The target is a LysR family transcriptional regulator from Pseudomonadota, possibly a single domain of it, and the binder is a 122-residue nanobody.

Target sequence: MKPGESATETVLVDRERTIGFMGEAGRVYSTPSMVSDVEYACLRLIQKHLPEGQSSVGGHVAVDHLAPTPLGARVRISVTVTAVDGRRVTLDARVHDAIELVGSGTHVRHVVDIARQIRRIEDKSRRLAEGDV

Starting nanobody, numbered sequentially rather than by an antibody scheme: QVQLVESGGGSVQPGESLRLSCQASGRTSSLNGMAWYRQAPGKQRELVARIAKGNRITYGDSAWGRFTISRDNTRNTVYLQMTSLNVEDTAVYYCNGDNFYPGSPLPGTEYWGRGTQVTVSS

The target's site spans an exposed strand around Thr10, a charged loop bearing Asp14, Glu16 and Arg17, the helix carrying Tyr40 and Leu43, and a hydrophobic patch around Val57 and Ile114. The nanobody's CDR2 lies along the strand and loop, while CDR3 reaches from the helix to the patch. All structures and binding outcomes here are predictions, with no experimental measurement behind them.

The first mutant, Leu106Asn, is level with the starting design by the score. This CDR3 position rests against target Ile121 with either side chain, suggesting that it need not be hydrophobic. The starting sequence remains the working design.

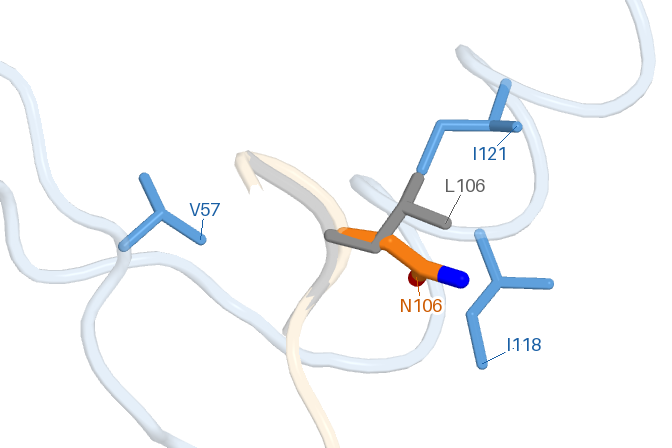
Leu106Asn near target Val57, Ile118 and Ile121, with the old side chain gray, the new one orange and target residues blue. In every panel, a dashed line is a polar contact in that particular model; some don't hold up in repeat predictions, and the text doesn't count them.

Ile57Glu + Phe100Glu + Pro102Gly + Pro107Gly is far less likely to bind, by the model, which cannot place it reliably. Originally, Ile57's backbone hydrogen-bonds to target Arg17, Phe100 and Pro102 lie against target Leu43, and Pro107 covers the hydrophobic patch. Charges and glycines plausibly suit these surfaces poorly, but no single substitution can be blamed.

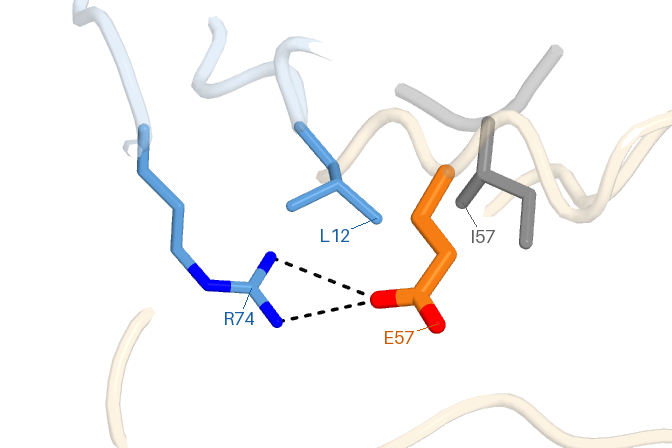
Ile57Glu, with target Leu12 and Arg74.

For Gly54Pro in CDR2, the predicted effect is strongly negative, and no dependable complex emerges. Gly54 only grazes target Glu16, so lost contacts explain little. The loop may need a backbone shape that proline forbids.

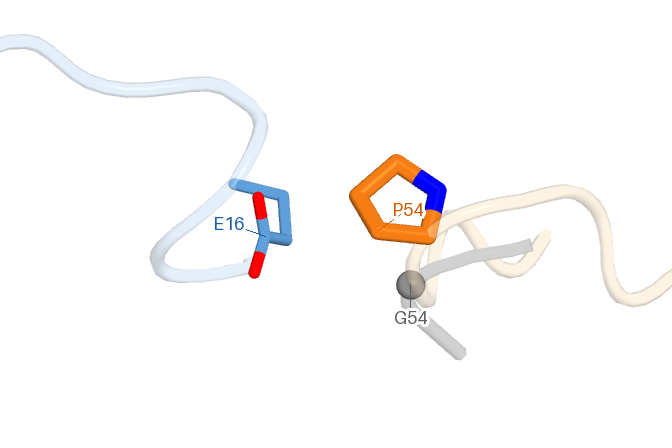
Gly54Pro beside target Glu16.

Ser104Lys in CDR3 is far inferior by the score and leaves the binding mode uncertain. The serine makes only glancing contact with target Val57 and Gly58. A long, charged side chain may be hard to accommodate there, though the contacts do not establish a cause.

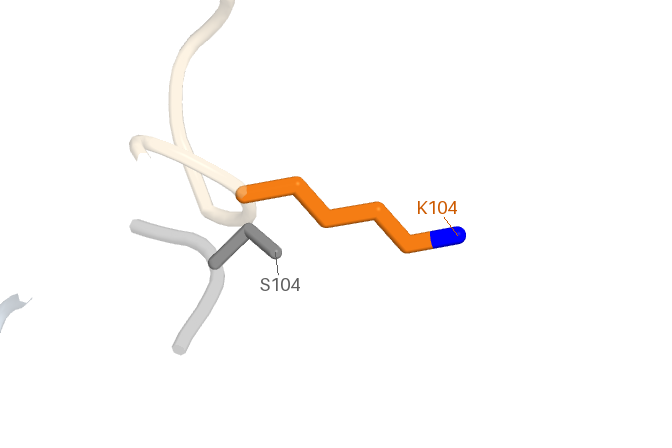
Ser104Lys, with no target residue close enough to be drawn.

With Pro102Val, the nanobody is less likely to bind, by the model. Proline sits against target Glu39, Tyr40 and Leu43, and its backbone hydrogen-bonds to target Arg109. Valine trades Leu43 and Arg109 for contact with target Ser36 and a backbone bond to Tyr40, while binder Arg50 slips off Tyr40. The proline ring probably holds CDR3 in a better-fitting shape.

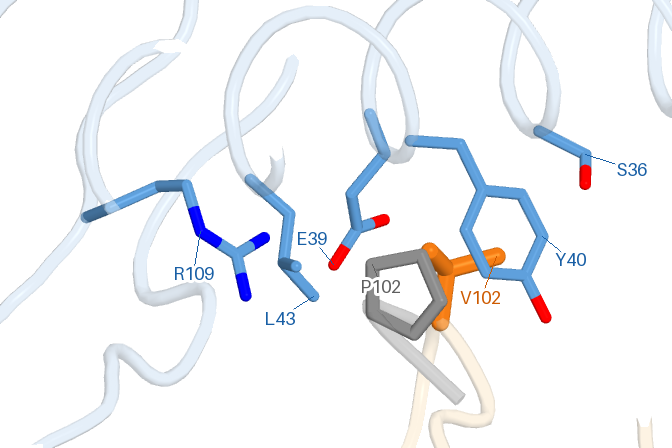
Pro102Val among target Ser36, Glu39, Tyr40, Leu43 and Arg109.

Phe100Ile has a positive predicted effect and becomes the working design. Isoleucine keeps the backbone hydrogen bond to target Tyr40 and the packing on Leu43, but gives up target Gln47. Elsewhere, framework Gln44 gains a hydrogen bond to the backbone of target Lys48, and binder Arg56 settles against target Arg17. The smaller hydrophobic side chain may let the nanobody seat better along the helix.

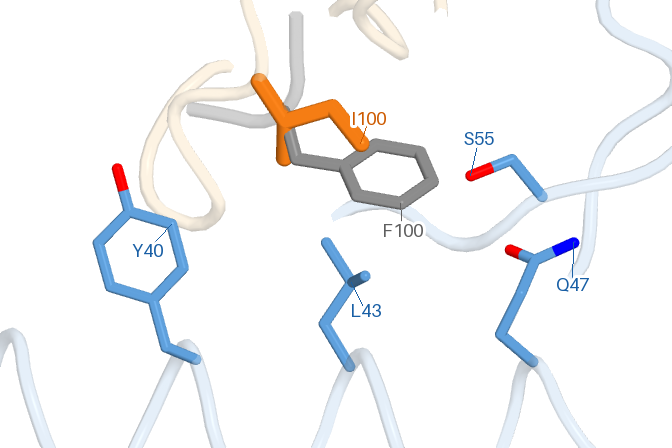
Phe100Ile, with target Tyr40, Leu43, Gln47 and Ser55.

Gly54Leu + Asn55Ser + Arg56Leu + Tyr59Gln is far inferior to the working design by the score, with no trustworthy placement. In the unaltered CDR2, Gly54 and Asn55 skim the target's charged loop, Arg56 forms a salt bridge with target Asp37, and Tyr59 pairs backbone to backbone with target Thr10. Leucines may fit badly beside so polar a loop, but the individual effects cannot be separated.

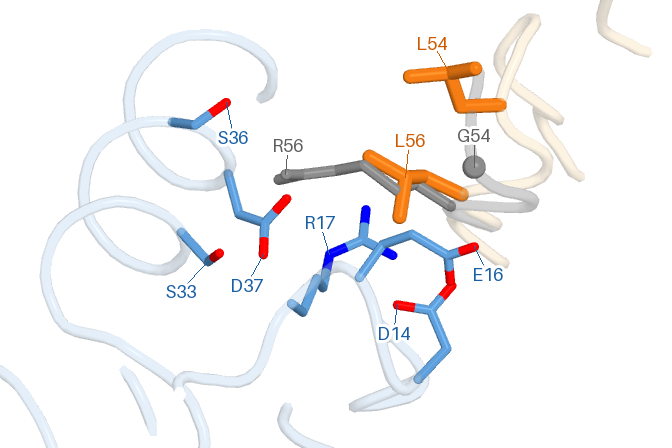
Arg56Leu and Gly54Leu near target Asp14, Glu16, Arg17 and Asp37.

The predicted effect of Ile100Phe + Ser104Phe + Thr109Gln + Glu110Gln is strongly negative. The restored Phe100 keeps isoleucine's contacts, Phe104 leans on target Gly58, and the glutamines merely brush target Ile114 and Gln47. Meanwhile, binder Gln44 loses its bond to target Lys48, and Pro102 leaves target Leu43. The added bulk may shift CDR3, and reversing the earlier gain probably contributes.

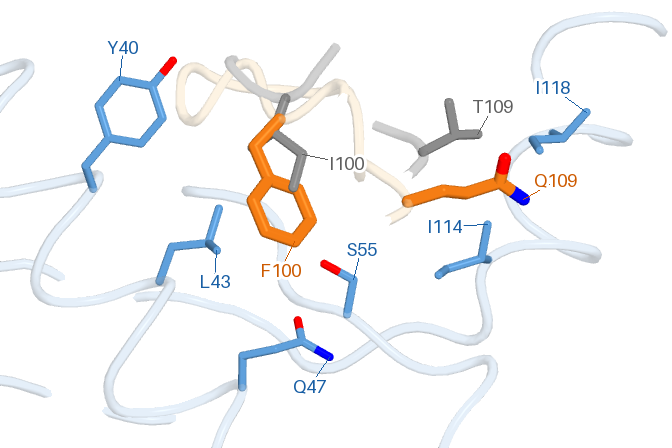
Ile100Phe and Thr109Gln, with target residues including Tyr40, Leu43 and Ile114.

Leu106Ala leaves the predicted likelihood of binding about the same and is not kept. Alanine hardly reaches target Ile121, where leucine packs. Together with the asparagine result, this suggests that the contact contributes little.

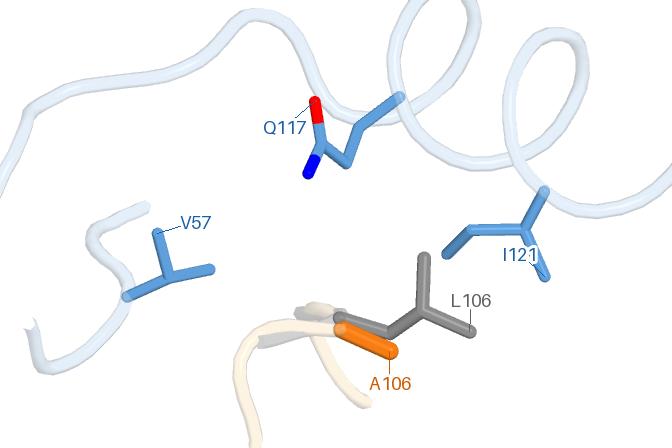
Leu106Ala near target Val57, Gln117 and Ile121.

Arg50Ala makes binding far less likely, by the model, and the complex is no longer well defined. This CDR2 arginine lies against target Tyr40, close to the like charge of target Arg44. Its packing on the aromatic ring apparently matters more than any repulsion that alanine would relieve.

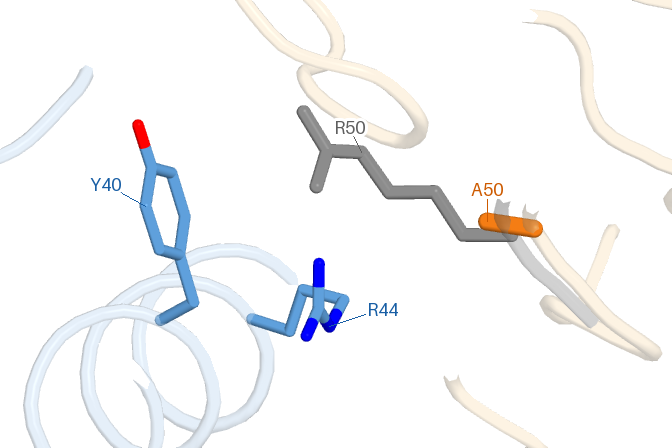
Arg50Ala, with target Tyr40 and Arg44.

Arg56Gly is superior by the score and joins Phe100Ile in the working design. The arginine packs against target Glu16 and Arg17 and pairs with Asp37, at the price of putting two positive charges together. Glycine only skims the loop, but the backbones of binder Gly54 and Ile57 gain hydrogen bonds to target Glu16 and Asp14, respectively. Less bulk, less repulsion and more flexibility may let CDR2 settle closer, outweighing the lost salt bridge.

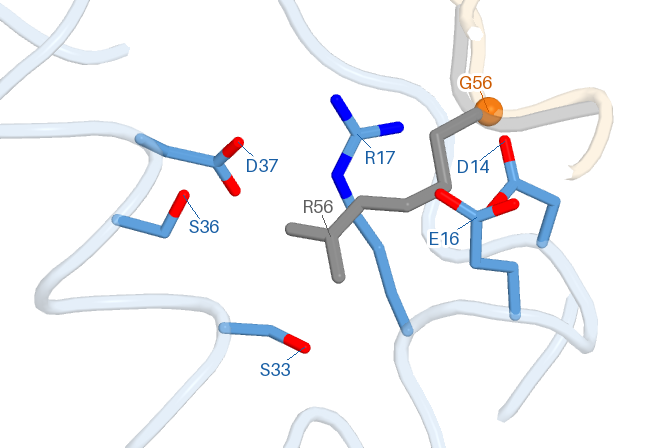
Arg56Gly, with target residues including Asp14, Glu16, Arg17 and Asp37.

Thr58His has a large negative predicted effect, leaving no credible docking. The CDR2 threonine nestles against target Glu9 and Val11 and hydrogen-bonds to target Arg17. A histidine ring is probably too large for this spot and may disturb the neighboring backbone pairing.

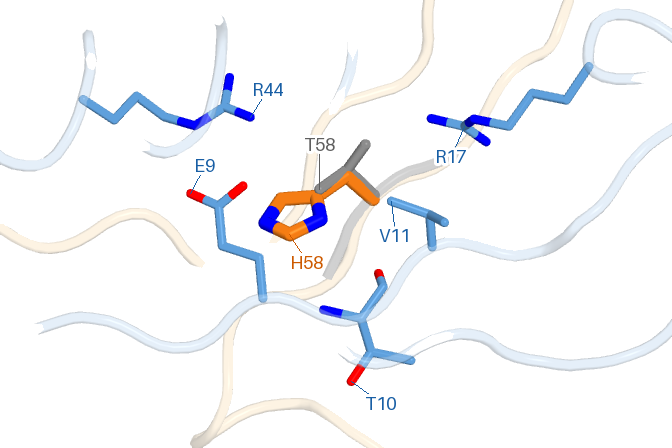
Thr58His laid onto the earlier design's pose, near target Glu9, Val11 and Arg17.

By the score, Pro102Gln is far inferior, and its position on the target is unresolved. It removes the ring that fits against target Glu39, Tyr40 and Leu43. As with valine, losing proline's shape and rigidity is a plausible cause, perhaps compounded here by a longer, polar side chain.

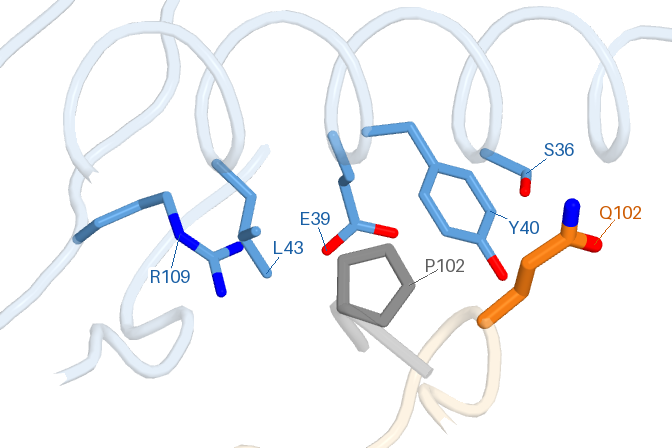
Pro102Gln laid onto the earlier design's pose, among target Glu39, Tyr40, Leu43 and Arg109.

Gly56Arg + Ile57Pro + Pro105Phe + Pro107Gly is much less likely to bind, by the model, which finds no convincing arrangement. Arginine returns, and proline removes the amide hydrogen at position 57, whose backbone bonds to target Leu12, Asp14 and Arg17. In CDR3, Pro105's backbone bond to target Gln117 and Pro107's packing on Ile114 are also at stake. Any of these could contribute.

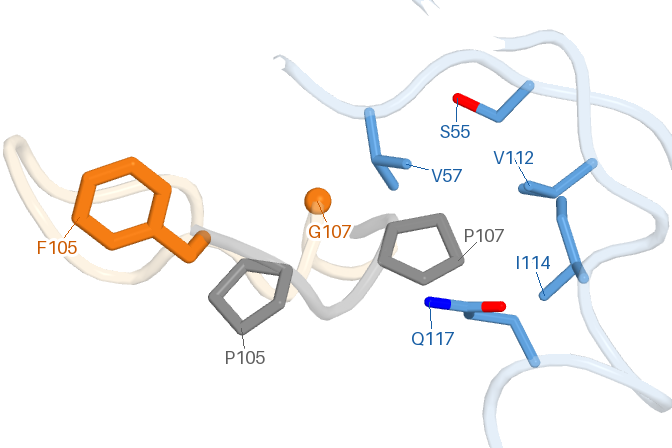
Pro105Phe and Pro107Gly laid onto the earlier design's pose, near target Val57, Ile114 and Gln117.

For Asn55Asp + Ile57Val + Pro105Leu + Leu106Met, the predicted effect is positive, and all four are carried forward. Asp55 loses asparagine's backbone bond to target Glu16. Binder Val57 retains its backbone bonds and adds packing on target Leu12. Leu105 keeps the bond to target Gln117 and gains contact with target Val57, while Met106 still rests on Ile121. The added hydrophobic packing may explain the gain, though no substitution is tested alone.

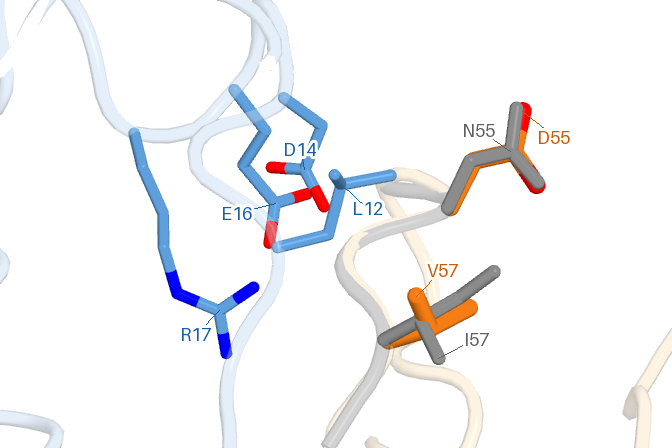
Ile57Val and Asn55Asp, with target Leu12, Asp14, Glu16 and Arg17.

The best design overall is Asn55Asp + Arg56Gly + Ile57Val + Phe100Ile + Pro105Leu + Leu106Met. It is far superior to the start by the score, and its interface is confidently predicted.

Final sequence: QVQLVESGGGSVQPGESLRLSCQASGRTSSLNGMAWYRQAPGKQRELVARIAKGDGVTYGDSAWGRFTISRDNTRNTVYLQMTSLNVEDTAVYYCNGDNIYPGSLMPGTEYWGRGTQVTVSS

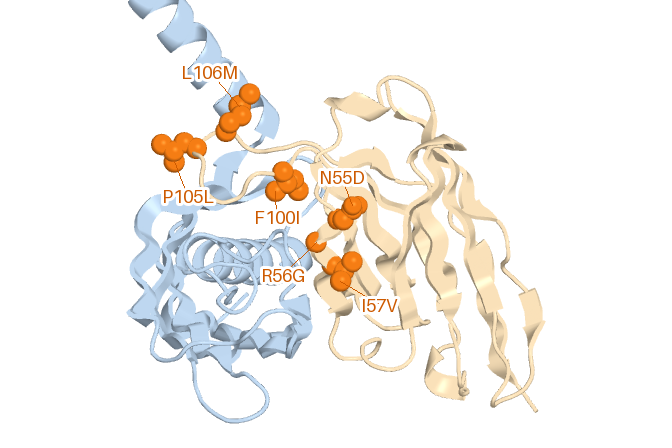
The final complex, with the target pale blue, the binder pale orange and side chains that differ from the start as orange spheres.

The predictions favor a binder whose residues 57 to 59 pair through their backbone with target Thr10 and Leu12, with a compact threonine at 58 and glycines at 54 and 56 beside the charged loop. Against the helix bearing target Tyr40 and Leu43, they favor Arg50, Pro102 and isoleucine over phenylalanine at 100. Binder Leu105 and Pro107 supply nonpolar cover for the hydrophobic patch, although neither is tested in isolation, and position 106 is tolerant. The substitutions to avoid, by the model, are proline at 54, histidine at 58, lysine at 104, truncation of Arg50 and replacement of Pro102.